# Fitting an antibody to an acidic helix and loop

How can an antibody grip a surface that mixes exposed carboxylates with small hydrophobic patches? Covering a charge costs it its water, so the binder must offer polar partners while still fitting the nonpolar groups nearby. The site here, two helical stretches joined by a loop, belongs to transcription initiation factor IIA subunit 2 of Caenorhabditis elegans.

Target sequence: MEKPNYQLYRNTTLGQALQKTLDDFVGDQMIPDSLSKKIMDSFDKSINKILPHKAKNKVNFRADKLRAYRYCDNVWTFIVEQIDLRDAVEGGTVDRLKIVACDGQTKGQIGHA

Starting antibody Fv: VH: QVQLQESGPGLVKPSETLSLTCTVSGFSVNERAVHWVRQAPGKGLEWLGVINRYRVPNYNTPFTSRLTISVDTSKNQFSLKLSSVTAADTAVYYCARRLEQLSMHWGQGTLVTVSS VL: EIVLTQSPDFQSVTPKEKVTITCRASQSVDTSLHWYQQKPDQSPKLLIKHASTLQSGIPSRFSGSGSGTDFTLTINSLEAEDAATYYCQQRYTLYITFGQGTKLEIK

Folding the sequences together gives this model.
Amino acid sequence: MEKPNYQLYRNTTLGQALQKTLDDFVGDQMIPDSLSKKIMDSFDKSINKILPHKAKNKVNFRADKLRAYRYCDNVWTFIVEQIDLRDAVEGGTVDRLKIVACDGQTKGQIGHA
Amino acid sequence: QVQLQESGPGLVKPSETLSLTCTVSGFSVNERAVHWVRQAPGKGLEWLGVINRYRVPNYNTPFTSRLTISVDTSKNQFSLKLSSVTAADTAVYYCARRLEQLSMHWGQGTLVTVSS
Amino acid sequence: EIVLTQSPDFQSVTPKEKVTITCRASQSVDTSLHWYQQKPDQSPKLLIKHASTLQSGIPSRFSGSGSGTDFTLTINSLEAEDAATYYCQQRYTLYITFGQGTKLEIK
């Protein structure tokens, strides 16, 4: 089954770890699922935009946990933990990473009802 | 083995405070959220609220003024107090503890009847 | 408050038939709609999460679909053990709500 879709990367280990962490946060009533959905949409957008450019001059990373998040004024802030950084960062492993993302496009459309 | 056991008075008079405890055994204090849900006889499920692993409660809107959910970590117990009860508060009351992601372990429930 | 309205309230069904239960939300809940099964004198059990994802251990005859406001739970070949009351649940907000329930009985 190979349909090119925007959500393909949800099946990667990073995507699955993110989803699992978000479900735990929702289950613990730390976030509403509406925010979990927005975070997953932002993941889809970011990974699809960034991965094609990785071989050029980008930093690869892997994060095991999402510690915190915020959405304010169209800016997402994510704090992830247990990050494995490789390319431009000496030393490899980072305990915590802050990701700031902004949707600058009119629509990142994917799912329409 | 994790077990949850609700306990309370069974019968409460109108205008009084309904007070229930949920004792968790077989496990620690892993700081998982505990929910309270009730079910009126022959009716559906109604979520009352939750206390998260940081001991911060969140109450369903209709119950904000009457409901208190708390935890006593030394007794491994969660408590529910619902003030100013009426016959509409007659229900089976469940506590439910998060297991993994969205799944939960539910207690057996305890019936509370509000009657003069 | 997000109100979930299920249909039908009650259905008597012959074994092996396909059963469809619907849930309608008063406002969009995206895919934050989950399905529970409650057998008599038992606590509820999660069947489907996120509208369509089957919970581990649940038979494949159960499936879910929908997003936004309209959702469907389908049992493709009803078995006797499926006699129960089914509830939809939303977690789109921090204020969890359930549908009123759909009771299935076996003819």

All structures and outcomes here come from computation, not from measurement. Numbering is sequential along each chain. Antibody residues carry VH or VL, and unprefixed residues are the target's. Each mutant is made from the baseline, the best design so far, and compared with it.

## The target loop and its flanks

Problem: VH Val50 rests against Gln29, while VH Gln101 touches Lys20 and Asp23 and hydrogen-bonds through its backbone to Asp24. What follows from VH p.Val50Met and VH p.Gln101His?

Solution: Predicted binding is weaker, and the baseline stays. The mutant has no reliable pose, so contacts cannot explain the loss.

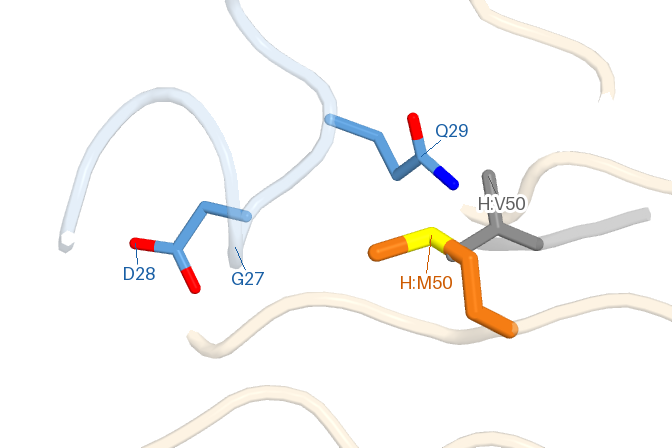
VH p.Val50Met near Gly27, Asp28 and Gln29, with the old side chain gray, the new one orange and target residues blue. Dashes in these pictures mark polar contacts in a single prediction; the discussion ignores those that don't recur across predictions.

Problem: VL Tyr92 touches Ser34 and bonds to it through the backbone. VL Leu94 lies against Gln29, Ile31 and Pro32. How do VL p.Tyr92Trp and VL p.Leu94Lys fare?

Solution: The mutant comes out ahead in the prediction and becomes the baseline. VL Trp92 keeps the backbone bonds and also reaches Asp33 and Lys37, while VL Lys94 retains Pro32 and a backbone bond to Gln29. The broader ring may cover more of the helix, and lysine may suit the acidic surroundings, but their effects are not separated.

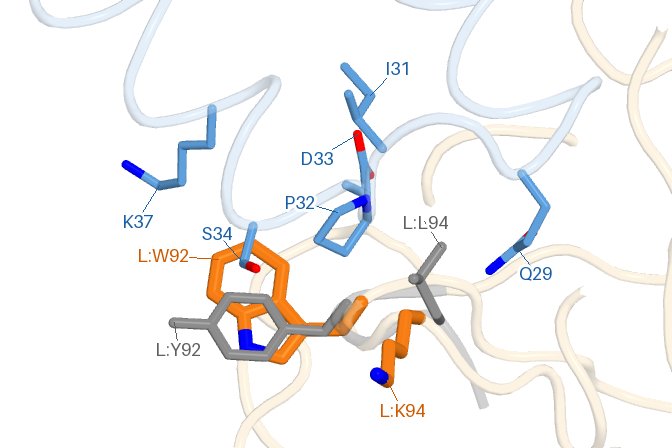
VL p.Tyr92Trp and VL p.Leu94Lys beside Gln29, Pro32, Asp33, Ser34 and Lys37.

Problem: VH Tyr54 leans on Met30. What does VH p.Tyr54Asn do?

Solution: Predicted binding is slightly stronger, and the substitution is kept. The asparagine only grazes Met30, which suggests that the ring is dispensable, though the contacts do not explain the gain.

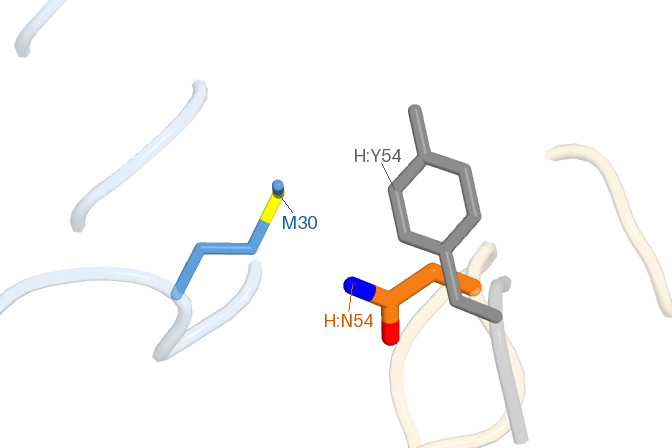
VH p.Tyr54Asn beside Met30.

## The acidic helix and the loops around it

Problem: VH Arg98 forms salt bridges with Asp24 and Asp28. VH Asn52 touches Met30, VH Gln101 touches Asp23, and the VL Thr93 backbone bonds to Gln29. What happens with VH p.Asn52Trp, VH p.Arg98Glu, VH p.Gln101Arg and VL p.Thr93His?

Solution: This mutant falls far behind in the prediction and is dropped. No dependable pose emerges. Glutamate could repel the aspartates and tryptophan could crowd the loop, but no single substitution can be blamed.

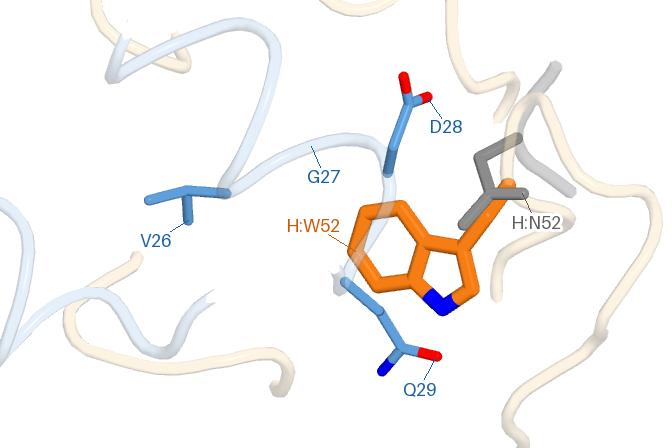
VH p.Asn52Trp near Val26 through Gln29, with the old binder overlaid on the new pose.

Problem: VH Arg98 still pairs with the aspartates. VL Ser32 bonds to Asp33, VL Arg91 bonds to Val26, Gly27, Gln29 and Asp33, and VL Trp92 covers Asp33, Ser34 and Lys37. What about VH p.Arg98Lys, VL p.Ser32Tyr, VL p.Arg91Ile and VL p.Trp92Ser?

Solution: Predicted binding is much weaker, so the baseline stands. The pose is uncertain, although changing several neighbours of Asp33 at once may disrupt the fit there.

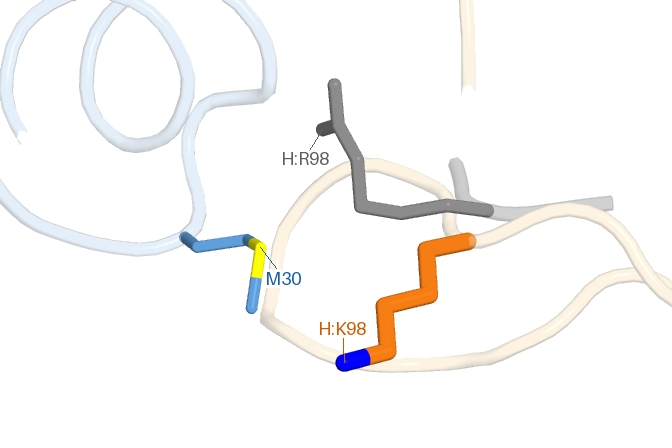
VH p.Arg98Lys with Met30, the old binder superimposed on the new pose.

Problem: VH Ala33 sits against Asp28 and bonds to it through the backbone, while VL Trp92 lies over Asp33, Ser34 and Lys37. Where do VH p.Ala33Arg and VL p.Trp92Tyr lead?

Solution: The pair comes out far behind in the prediction and is discarded, with no trustworthy pose. The starting design accommodates VL Tyr92, so suspicion falls on VH Arg33. Its charge suits an aspartate, but its bulk may not fit where alanine does.

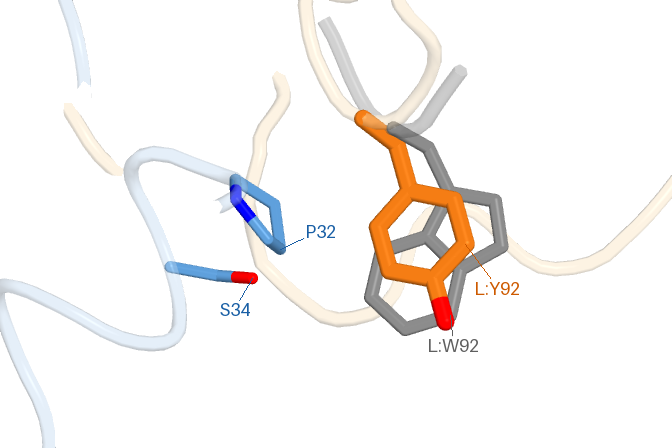
VL p.Trp92Tyr near Pro32 and Ser34, with the old binder overlaid on the new pose.

Problem: VH Arg98 spans Asp24, Gly27 and Asp28, and the VL Lys94 backbone bonds to Gln29. What is the effect of VH p.Arg98Ser with VL p.Lys94Leu?

Solution: The prediction is about level, and neither is kept. VH Ser98 bonds to the Gly27 backbone, VL Leu94 contacts Gln29, Ile31 and Pro32, and VH Glu100 gains a salt bridge to Lys20. These contacts may offset the loss of the arginine's salt bridges.

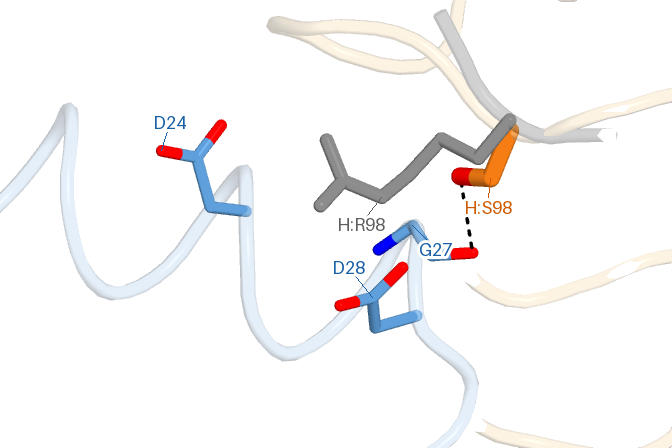
VH p.Arg98Ser beside Asp24, Gly27 and Asp28.

## Where helix meets loop

Problem: VH Glu100 has no lasting target contact in the baseline, and VL Ile96 touches Gln29. How does a mutant with VH p.Glu100Ser and VL p.Ile96Trp compare?

Solution: Predicted binding is stronger, and both carry forward. VL Trp96 reaches Val26 and Gly27 as well as Gln29, VH Asn58 gains a bond to Gln29, and VH Ser100 merely brushes Asp24. The indole plausibly fills space at the helix end, though removing a negative charge near the aspartates may also help.

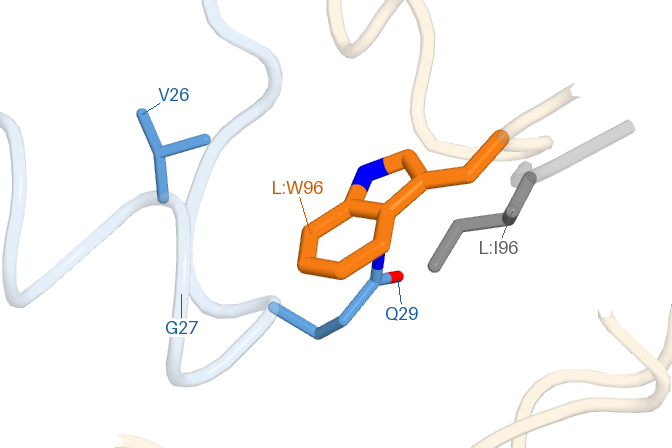
VL p.Ile96Trp beside Val26, Gly27 and Gln29.

Problem: VH Arg98 pairs with Asp24 and Asp28, and VL Arg91 touches Val26 and the Asp33 backbone. VL Asp30 skims Lys37, while VL Val29 has no stable contact. What comes of VH p.Arg98Ser, VL p.Val29Ile, VL p.Asp30Ser and VL p.Arg91Ile?

Solution: Predicted binding hardly changes, and the baseline remains. VH Ser98 bonds to Asp28, VL Ser30 touches Lys37, and VL Ile91 rests on Asp33 with its backbone bond intact. VH Arg32 now forms salt bridges to Asp24 and Asp28, apparently standing in for VH Arg98.

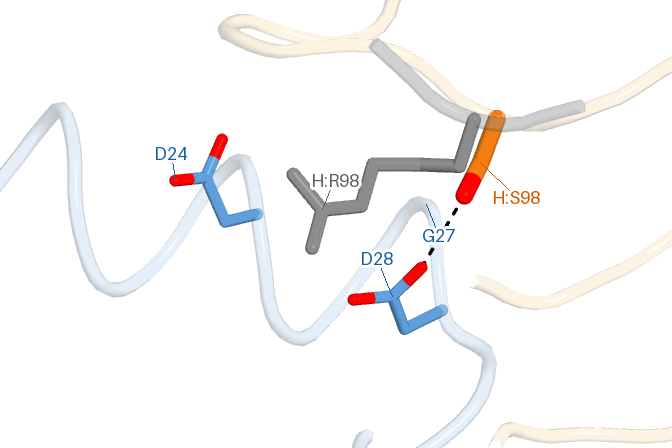
VH p.Arg98Ser with Asp24, Gly27 and Asp28.

Problem: VH Ser100 grazes Asp24, and VH Gln101 grazes Lys20 and Asp24. VL Lys94 lines Gln29, Ile31 and Pro32, and VL Trp96 covers Val26, Gly27 and Gln29. What do VH p.Ser100Glu, VH p.Gln101Ala, VL p.Lys94Leu and VL p.Trp96Leu do together?

Solution: They come out behind in the prediction and are set aside. Neither new VH residue holds a contact. VL Leu94 keeps the loop contacts, but VL Leu96 scarcely reaches Gln29, and VH Asn58 loses its bond there. Losing the indole's coverage is a plausible cause, though the other substitutions may contribute.

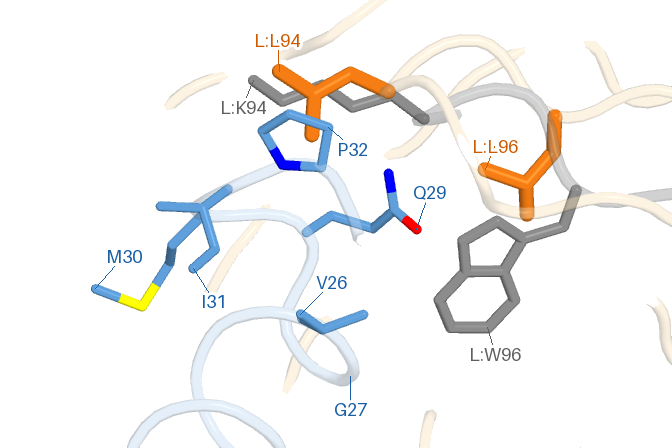
VL p.Lys94Leu and VL p.Trp96Leu near Val26, Gly27 and Gln29 through Pro32.

Problem: VL Lys94 runs along Gln29, Ile31 and Pro32. What does VL p.Lys94Phe do on its own?

Solution: Predicted binding is weaker, so lysine stays. Phenylalanine keeps those contacts and adds Met30. Elsewhere, VH Arg53 gains a salt bridge to Asp24, but the bonds from VH His35 to Gly27 and VH Asn58 to Gln29 disappear. The ring may shift the fit, or the lysine's charge may be missed.

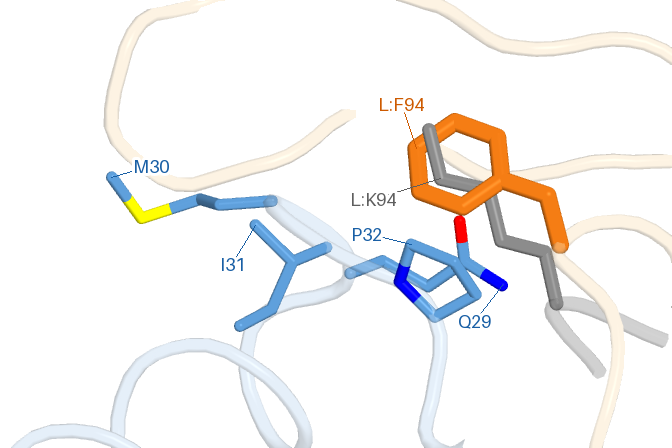
VL p.Lys94Phe beside Gln29, Met30, Ile31 and Pro32.

## CDR-H3 and the light-chain loops

Problem: VH Arg98 bridges Asp24 and Asp28, and VH Gln101 brushes Lys20 and Asp24. VL Arg91 meets Val26 and Asp33, while VL Val29 lacks a steady partner. How do VH p.Arg98Ala, VH p.Gln101Gly, VL p.Val29Ile and VL p.Arg91Ile fare?

Solution: The mutant comes out slightly ahead in the prediction and becomes the baseline. VH Ala98 sits against Gly27, VL Ile91 rests on Asp33, and VH Arg32 pairs with Asp28. VH Gly101 only skims Asp24, and VL Ile29 finds no steady partner either. A small residue at VH 98 may suffice when a neighbouring arginine supplies the charge, but the gain belongs to the whole set.

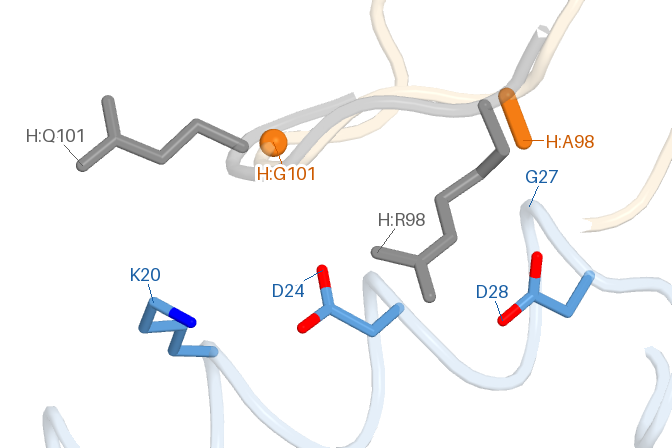
VH p.Arg98Ala and VH p.Gln101Gly near Lys20, Asp24, Gly27 and Asp28.

Problem: VH Leu99 just reaches Asp24, and VL Asp30 touches Lys37. What follows from VH p.Leu99Ala and VL p.Asp30Ser?

Solution: The prediction is essentially a tie, leaving the baseline in place. Each new residue makes the same contact as the old one, suggesting that neither the leucine's bulk nor the aspartate's charge matters much here.

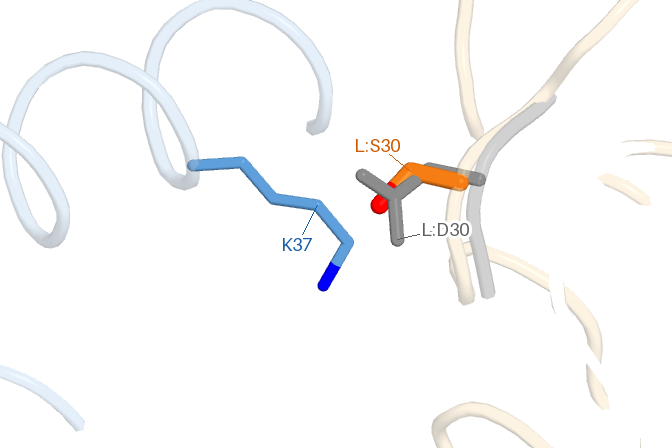
VL p.Asp30Ser beside Lys37.

Problem: VH Arg53 pairs with Asp28, VH Ala98 touches Gly27, and VL Ile91 meets Asp33. VL Lys94 lines the loop and now bonds through its side chain to the Gln29 backbone. What happens with VH p.Arg53Pro, VH p.Ala98Arg, VL p.Ile91Val and VL p.Lys94Leu?

Solution: Predicted binding is weaker, and none is kept. VH Arg98 regains its salt bridges, but VH Pro53 only touches Asp28 and VH Arg32 lets go of it. VL Val91 contacts Val26 and Asp33, while VL Leu94 cannot make the side-chain bond. The restored salt bridges may simply replace others as the loop loses a polar partner.

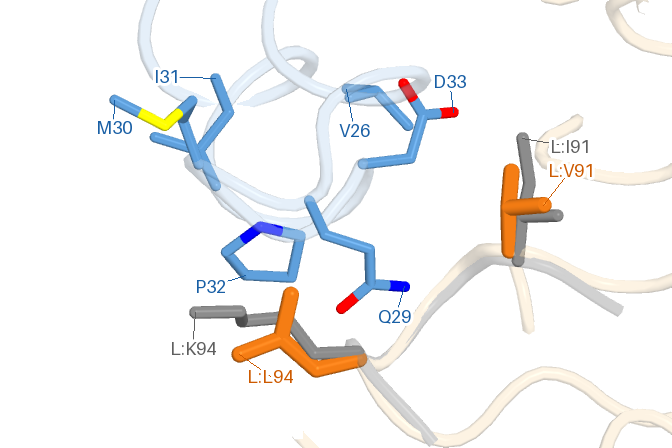
VL p.Lys94Leu and VL p.Ile91Val near Val26 and Gln29 through Asp33.

Problem: With VH Ala98 against Gly27 and VL Lys94 bonded to Gln29, what do VH p.Ala98Arg and VL p.Lys94Leu do by themselves?

Solution: This mutant also comes out behind in the prediction, and the baseline holds. VH Arg98 again pairs with Asp24 and Asp28, VH Arg32 again loses Asp28, and VL Leu94 covers the loop without the side-chain bond. The pair is enough to cause a loss, perhaps through competition between arginines, the missing amine, or both.

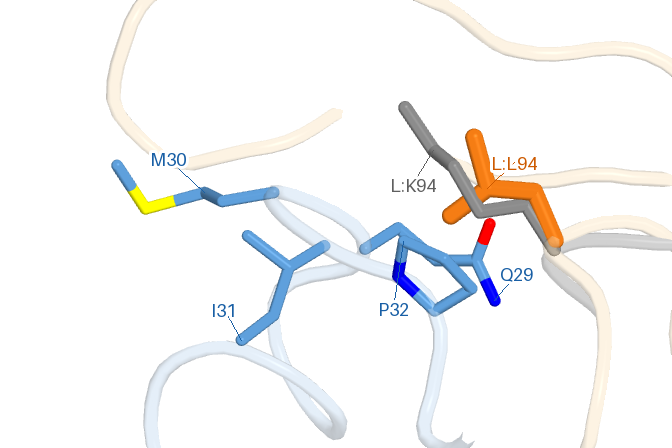
VL p.Lys94Leu beside Gln29, Met30, Ile31 and Pro32.

## The whole interface

The best design carries p.Tyr54Asn, p.Arg98Ala, p.Glu100Ser and p.Gln101Gly in VH, and p.Val29Ile, p.Arg91Ile, p.Tyr92Trp, p.Leu94Lys and p.Ile96Trp in VL. It comes out far ahead of the start in the prediction, with moderate confidence in the modelled interface.

Final sequence: VH: QVQLQESGPGLVKPSETLSLTCTVSGFSVNERAVHWVRQAPGKGLEWLGVINRNRVPNYNTPFTSRLTISVDTSKNQFSLKLSSVTAADTAVYYCARALSGLSMHWGQGTLVTVSS VL: EIVLTQSPDFQSVTPKEKVTITCRASQSIDTSLHWYQQKPDQSPKLLIKHASTLQSGIPSRFSGSGSGTDFTLTINSLEAEDAATYYCQQIWTKYWTFGQGTKLEIK

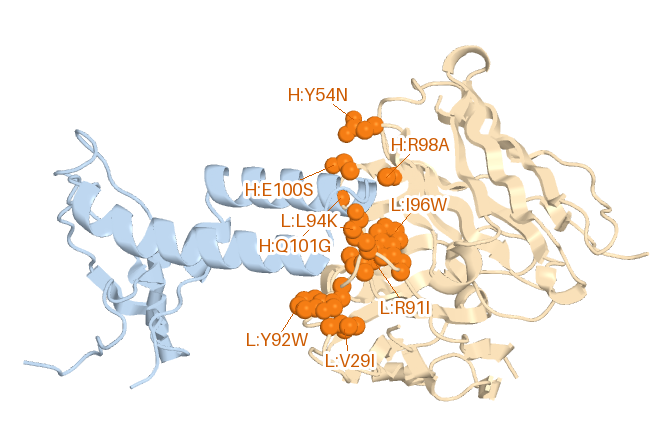
The final complex, with the target pale blue, the binder pale orange and side chains that differ from the start as orange spheres.

The predictions favor a binder that surrounds the target from Val26 to Ser34. In VL, they favor a broad aromatic at position 96 over Val26 and Gln29, tryptophan at 92 against Ser34, and backbone bonds from 91 and 92 to Asp33 and Ser34. Both tryptophans arrive with other substitutions, so their individual value is inferred. At VL 94 they favor lysine, whose chain lies along the loop while its amine can bond to the Gln29 backbone.

In VH, the favored arrangement has small side chains at 33 and 98, close against the helix, with arginines at 32 and 53 supplying charge to Asp28. Polar VH His35 and VH Asn58 bond to Gly27 and Gln29, respectively.

The predictions disfavor phenylalanine at VL 94. Less directly, because the evidence comes from combined substitutions, they caution against leucine at VL 94 or VL 96, bulk at VH 33 and an acid at VH 98.